The target is an NAD(P)-dependent oxidoreductase from Staphylococcus.

Target sequence: MGFSTQLSEFLFAFILDDYKQLKEVYKEQEQQVYNSKRTTQSIENQVILFLGTGVIAKRAAQVAKVFGMKTIGINTSGRKVDQFDQTFLLRERATIYQEADIIVNLLPETKETYHLLTSEDFKAMNAHTLFINIGRGTITKEDTIVSALKNKWIRKAYLDVFEKEPLNDNSELYDIDNVYLTSHITGNGENNKSKATDIFINNLKSFLNKKPLIENLVDIDKGY

Starting binder: SEEEREVAEGKEFLEGLAEFADYMGLADANPLVRKLMPLIHQAIAAKTPQEFERLLNQMRALL

A model of the two together, with the target as the first chain:
């Protein structure tokens, strides 16, 4: 499955869009402004905190390390994961928020993660933090993330997922200047769902047959 | 034990597959996936190898 690569690419597109000020640069192009004095921030030595240590987060953490970033993972089982410099339990997440320059949600939707991030979570984050949600939108109430952005408890967010999808035309998110929205596109399209369903079913069938498939055996057998 | 290791590896595989299905919204789009996802989540949470295998058998019956 190539979805972890696609999600990792979008994650770093968002991070670099922010750190390199690409939206502002292209606005200057539109305004015919030549600005050679603009400075940008490097992501080297920045701390990226992943909420979730699954397949997508592992791939993204590998990429982060190549960029010279420090990687911290949060999971519900307490297991250590080689791709992360440190791992913490879900209940410990608030103790490390102040260390994170970038916080990425990749937690699945479960009873334990439904509305997990409250106002108290966002208030405990650093005011300069970049928040990225490419997991599931139900991790927080929409009103909660709206409040966090308006009150500047976090600096900026990139949201690909929402508590209710499609995002309501009247959502306050459209009017907030420190959030950037994408329409659940980081690995999804109607044609892609048909192919993705076939991939899901075929992989499950192969697993249930108790014999490794020649394809993707490395992802299943090697590394476990 | 070897049985416990095989169950743990199976759970990790199912966790990855569930993560894929969740991200892609497959249960919303496909009735078969919608039926399979609760079984997958229960298998990931299974406390014994016997419970794990029983849930795998329920998945096989749907496929």
């Amino acid at each position: 499955m190539g979805f972890s690569t696609q999600l990792s690419e979008f994650l770093f597109a968002f991070i670099l869009d922010d750190y390199k000020q690409l939206k502002e640069v292209y606005k200057e192009q539109e305004q015919q402004v030549y600005n050679s004095k603009r400075t940008t921030q490097s992501i080297e030595n920045q701390v990226i905190l992943f909420l979730g240590t699954g397949v997508i987060a592992k791939r993204a953490a590998q990429v982060a390390k190549v960029f010279g970033m420090k990687t911290i993972g949060i999971n519900t089982s307490g297991r250590k994961v080689d791709q992360f410099d440190q791992t913490f339990l879900l209940r410990e997440r608030a103790t490390i928020y102040q260390e994170a320059d970038i916080i990425v949600n990749l937690l699945p939707e479960t009873k334990e993660t439904y509305h997990l991030l409250t106002s108290e979570d966002f208030k405990a984050m650093n005011a300069h933090t970049l928040f990225i949600n490419i997991g599931r939108g139900t991790i927080t109430k929409e009103d909660t993330i709206v409040s966090a952005l308006k009150n500047k408890w976090i600096r900026k967010a990139y949201l690909d997922v929402f508590e209710k999808e499609p995002l309501n035309d009247n959502s306050e998110l459209y009017d907030i200047d420190n959030v950037y929205l994408t329409s659940h596109i980081t690995g999804n399209g109607e044609n892609n769902k048909s192919k993705a369903t076939d991939i899901f079913i075929n992989n499950l069938k192969s697993f249930l047959n108790k014999k490794p498939l020649i394809e993707n055996l490395v992802d299943i057998d090697k590394g476990y | 034990s070897e049985e416990e290791r095989e169950v743990a590896e199976g759970k990790e595989f199912l966790e990855g597959l569930a993560e894929f299905a969740d991200y892609m919204g497959l249960a919303d789009a496909n009735p078969l996936v919608r039926k399979l996802m609760p079984l997958i989540h229960q298998a990931i949470a299974a406390k014994t190898p016997q419970e794990f295998e029983r849930l795998l058998n329920q998945m096989r019956a749907l496929l």

All structures and binding outcomes here are predictions from modeled complexes, not measurements.

The first variant paired Asp22→Lys, in the binder's first helix, with Leu63→Phe at its C-terminus, and predicted binding stayed about the same. Lys22 lost the salt bridge and backbone hydrogen bond to the target's Arg136, while Phe63 reached the target's Leu208. These effects may have canceled, and neither substitution was kept.

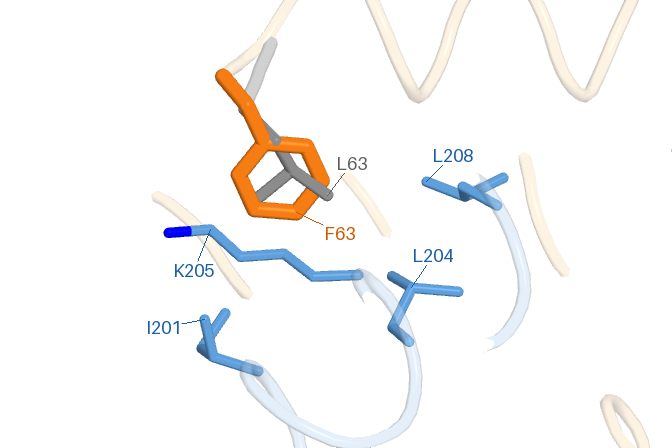
Leu63→Phe near the target's Ile201, Leu204, Lys205 and Leu208, with the old binder overlaid on the new pose, the old side chain gray, the new one orange and target residues blue. Dashes in these pictures mark polar contacts in a single prediction; the text goes by what most predictions agree on, which may be fewer bonds.

For Phe20→Asp with Phe52→Met, in the first and third helices, the computed result was near parity with the running best. Asp20 gave up the target's hydrophobic Ala196, Ile199 and Phe200 but hydrogen-bonded to its Tyr224, which perhaps compensated. Position 52 had only grazed the target. The starting design stayed.

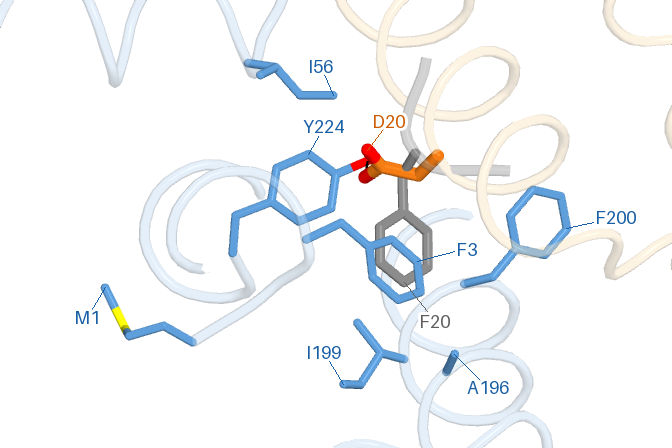
Phe20→Asp with the target's Phe3, Ala196, Ile199, Phe200 and Tyr224.

The modeled complex suggested that Glu15→Asp with Ala21→Pro, both in the first helix, hardly changed binding. Neither acid at position 15 held a lasting contact. Proline often disrupts helices, but here it rested against the target's Phe200 as alanine had. The pair was dropped.

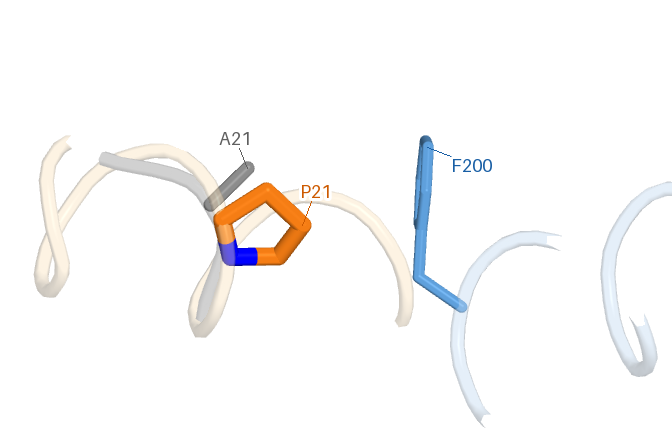
Ala21→Pro beside the target's Phe200.

What Leu63→Glu did, basically, was leave predicted binding as it was. Leucine had lain against the target's Ile201, Leu204 and Lys205, and glutamate let go of them, so this terminal contact seemed dispensable. The running best was unchanged.

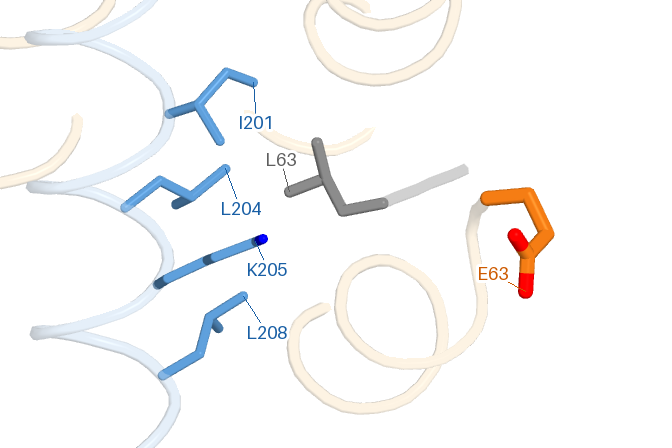
Leu63→Glu near the target's Ile201, Leu204, Lys205 and Leu208.

Following Met24→Trp, at the end of the first helix, the complex was predicted to be more stable. Methionine had touched the target's Ala196, and the broad indole ring also covered Lys193, probably burying more surface. Nearby, the binder's Asp22 gained contact with the target's Pro108 and a hydrogen bond to the Glu109 backbone. This became the running best.

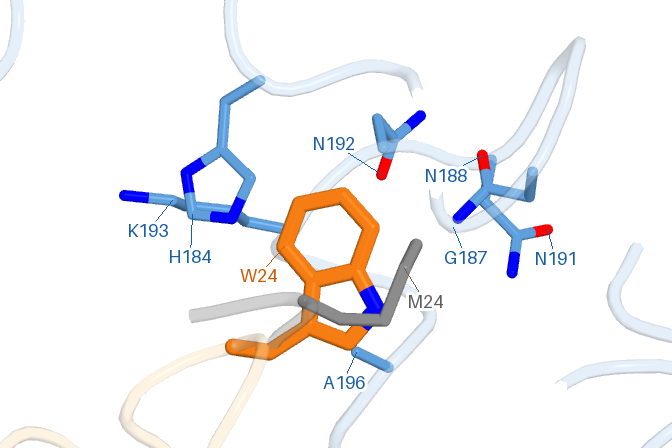
Met24→Trp among the target's Gly187, Asn192, Lys193 and Ala196.

The thing to know about Glu12→Asp with Asp22→Ala, both in the first helix, is that they weakened the predicted interaction. Asp12 formed salt bridges with the target's Lys58 and Arg79, but Ala22 lost the Arg136 salt bridge and the Glu109 hydrogen bond. That loss might have mattered, though the earlier Lys22 variant had tolerated losing the bridge. Neither was kept.

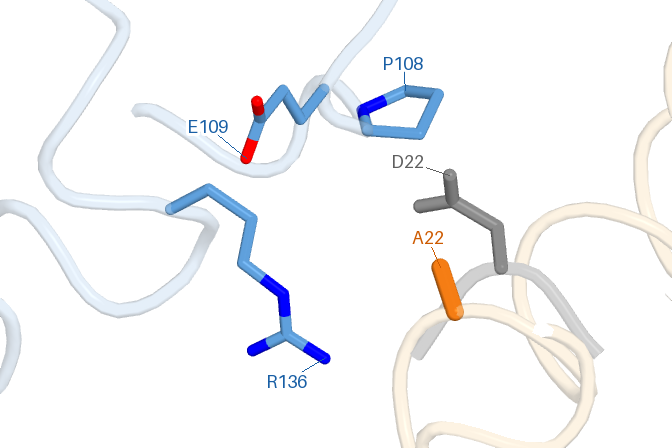
Asp22→Ala with the target's Pro108, Glu109 and Arg136.

When Phe13→Leu and Tyr23→Phe were examined together in the first helix, the result was a predicted loss relative to the running best. Leu13 retained the target's Phe207 but lost Asn203. Without its hydroxyl, the ring at position 23 no longer hydrogen-bonded to the target's Asp160, Thr186 or Gly187. Either change could have been responsible, and both were discarded.

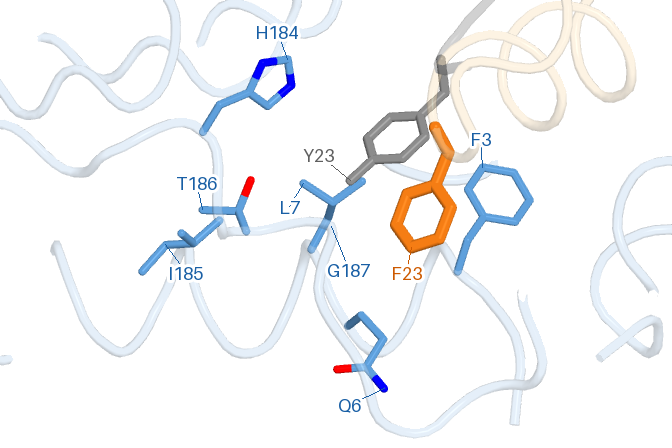
Tyr23→Phe with the target's Phe3, Leu7, His184, Thr186 and Gly187.

The model suggested that combining Glu12→Asp and Leu63→Glu loosened binding. Asp12 paired with the target's Lys58, while Glu63 kept only Lys205, and the binder's Asp22 lost Pro108 and Glu109 on the target. Since Leu63→Glu had been neutral on the starting design, suspicion fell on the shorter acid at position 12, although it was never tested alone. The Trp24 design remained the running best.

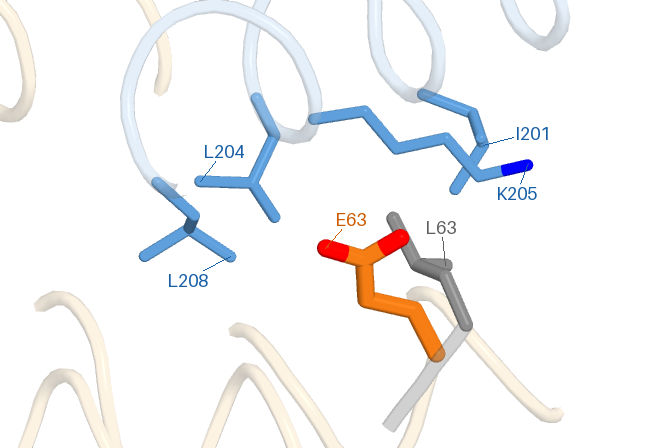
Leu63→Glu beside the target's Ile201, Leu204, Lys205 and Leu208.

What Phe20→Val did, together with Leu32→Trp in the second helix, was sharply reduce predicted binding. Phe20 had spanned the target's Phe3, Ala196, Ile199, Phe200 and Ile220, whereas the small valine reached only Phe3. Trp32 also lost leucine's contact with the target's Ile201. With hydrophobic packing thinned at both sites, the pair was dropped.

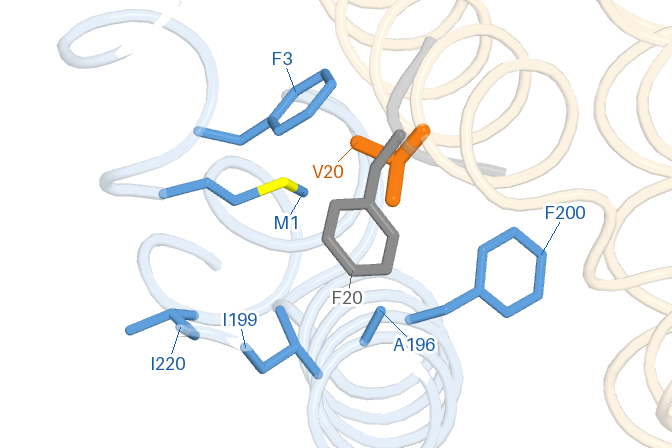
Phe20→Val with the target's Phe3, Ala196, Ile199, Phe200 and Ile220.

Following Gly16→Ser and Phe20→Leu in the first helix, the modeled complex was less stable, and it too was set aside. Serine only brushed the target's Val55, as glycine had, while Leu20 retained just Phe3. Like valine, leucine seemed to abandon the ring's contacts without offering a replacement such as Asp20's hydrogen bond.

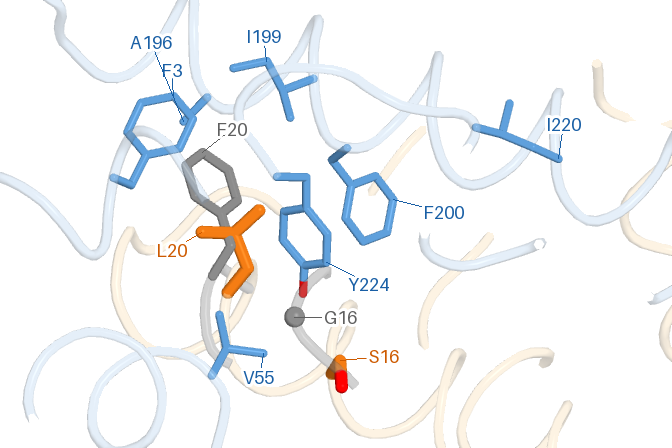
Gly16→Ser and Phe20→Leu near the target's Phe3, Val55, Ile199 and Phe200.

The thing to know about Glu19→Ala with Arg60→His, in the first and third helices, is that they weakened the computed interaction. Glu19 had hydrogen-bonded to the backbone of the target's Val55 and Ile56, where exposed amides would suit a carboxylate, and alanine made no lasting contact. His60 traded a hydrogen bond to the target's Leu208 backbone for one to Asn209. The binder's Asp22 also lost its salt bridge. Neither substitution was kept.

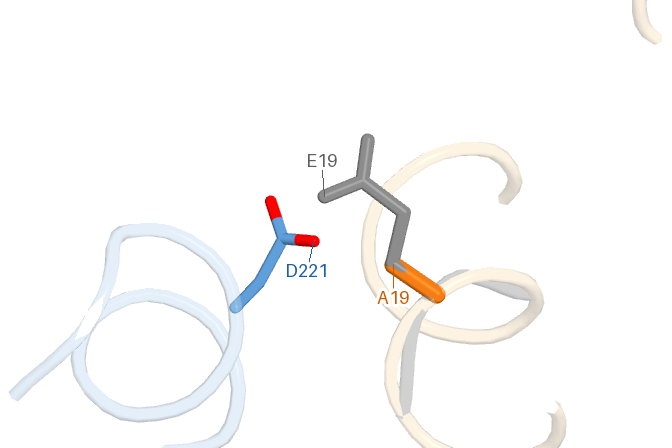
Glu19→Ala with the target's Asp221, the old binder overlaid on the new pose.

For Phe13→Asn with Glu19→Leu, predicted binding fell below the running best. Asn13 touched the target's Phe207 but not Asn203. Leu19 met the target's Ile56, Gly135 and Arg136 but could not replace the backbone hydrogen bonds, and the binder's Asp22 lost several contacts. This again hinted that position 19 needed its carboxylate, and the pair was discarded.

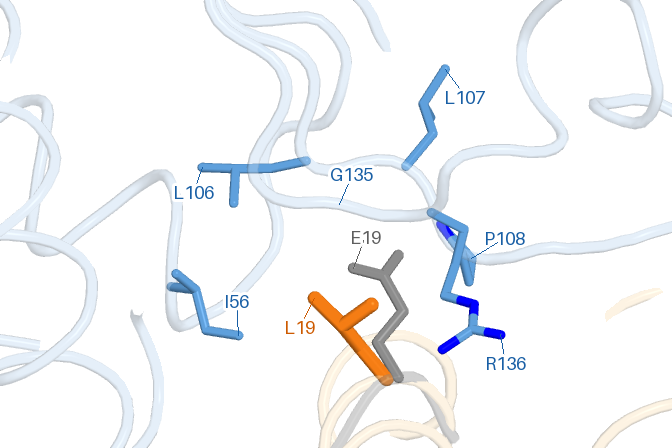
Glu19→Leu near the target's Ile56, Gly135 and Arg136, the old binder overlaid on the new pose.

The modeled complex suggested that Glu15→Ser, with Ala29→Ser in the loop after the first helix, tightened binding. Glu15 had grazed the target's Val55 and Lys58, Ser15 grazed only Val55, and position 29 made no lasting contact either way. The contacts did not explain the gain, but both serines entered the running best.

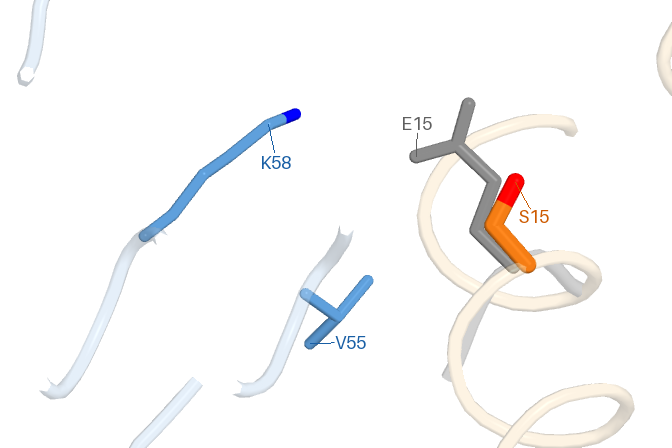
Glu15→Ser beside the target's Val55 and Lys58.

What Trp24→Tyr and the loop substitution Asn30→Asp did, basically, was boost predicted binding. Tyrosine kept an aromatic ring against the target's Lys193 and Ala196 and added hydrogen bonds to Asn188 and the Gly187 backbone. Asp30 settled against the target's Thr197, which asparagine had only brushed. Either could have helped, even though the binder's Asp28 now sat near the like-charged Glu109 of the target. Both were carried forward.

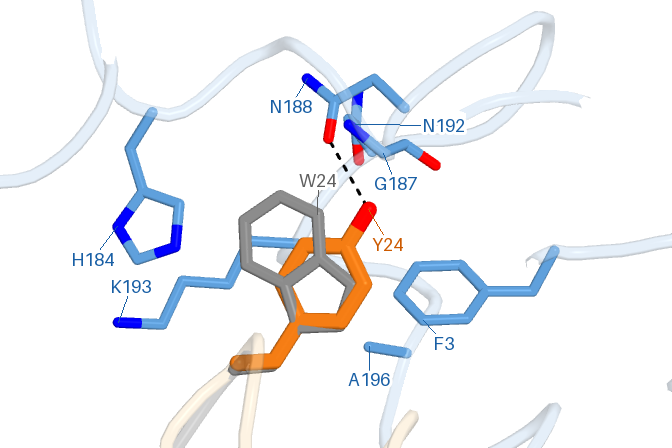
Trp24→Tyr with the target's Gly187, Asn188, Lys193 and Ala196.

Following Arg5→Lys in the first helix and Thr48→Ser in a loop, the complex was predicted to be about equally stable. Both were conservative changes at positions with no lasting target contact before or after, and the running best stood.

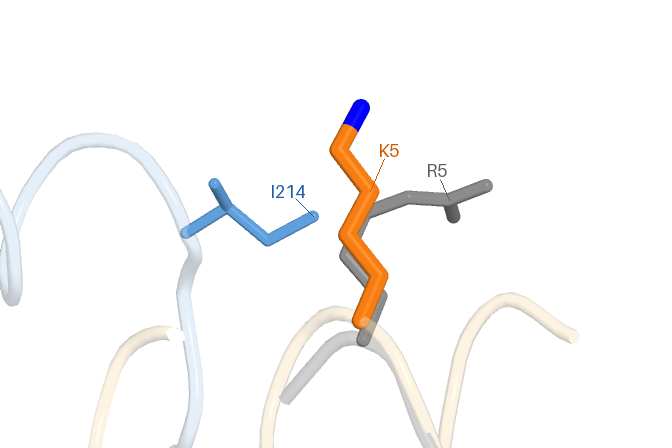
Arg5→Lys with the target's Ile214.

The best design overall carried Glu15→Ser, Met24→Tyr, Ala29→Ser and Asn30→Asp. It was predicted to bind far better than the start, with a confidently modeled interface.

Final binder: SEEEREVAEGKEFLSGLAEFADYYGLADSDPLVRKLMPLIHQAIAAKTPQEFERLLNQMRALL

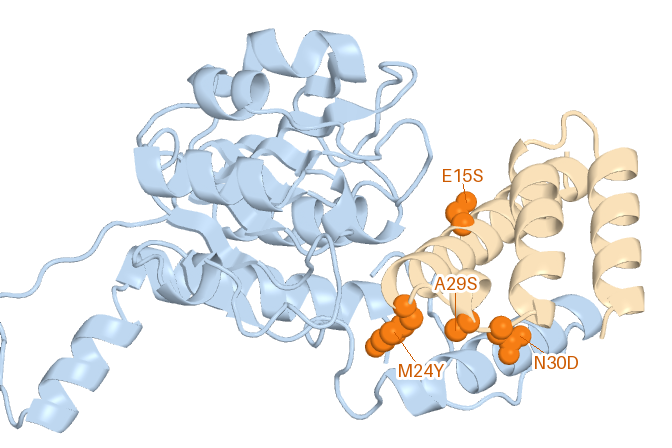
The final complex, with the target pale blue, the binder pale orange and the side chains that differ from the start as orange spheres.

Against this target, the predictions favored hydrophobic cover for the helix running through its Ala196, Phe200, Leu204, Phe207 and Leu208. The binder supplied this with Phe13, Leu17 and Phe20, backed by nonpolar residues from its other helices, including Leu32. They also favored polar partners for the neighboring loops: the binder's Glu19 for the target's Val55 and Ile56 backbone, Asp22 for Arg136 and Glu109, and Tyr23 for Asp160 and Thr186. The clearest single gain came from a large aromatic at binder position 24, and the best design used a tyrosine there that could both pack and hydrogen-bond.

The predictions disfavored variants with a smaller aliphatic residue at binder position 20, a nonpolar residue at 19, no hydroxyl at 23, no ring at 13 or a shorter acid at 12. All of these came in pairs, so they are cautions about combinations, with the blame on any one substitution still an inference.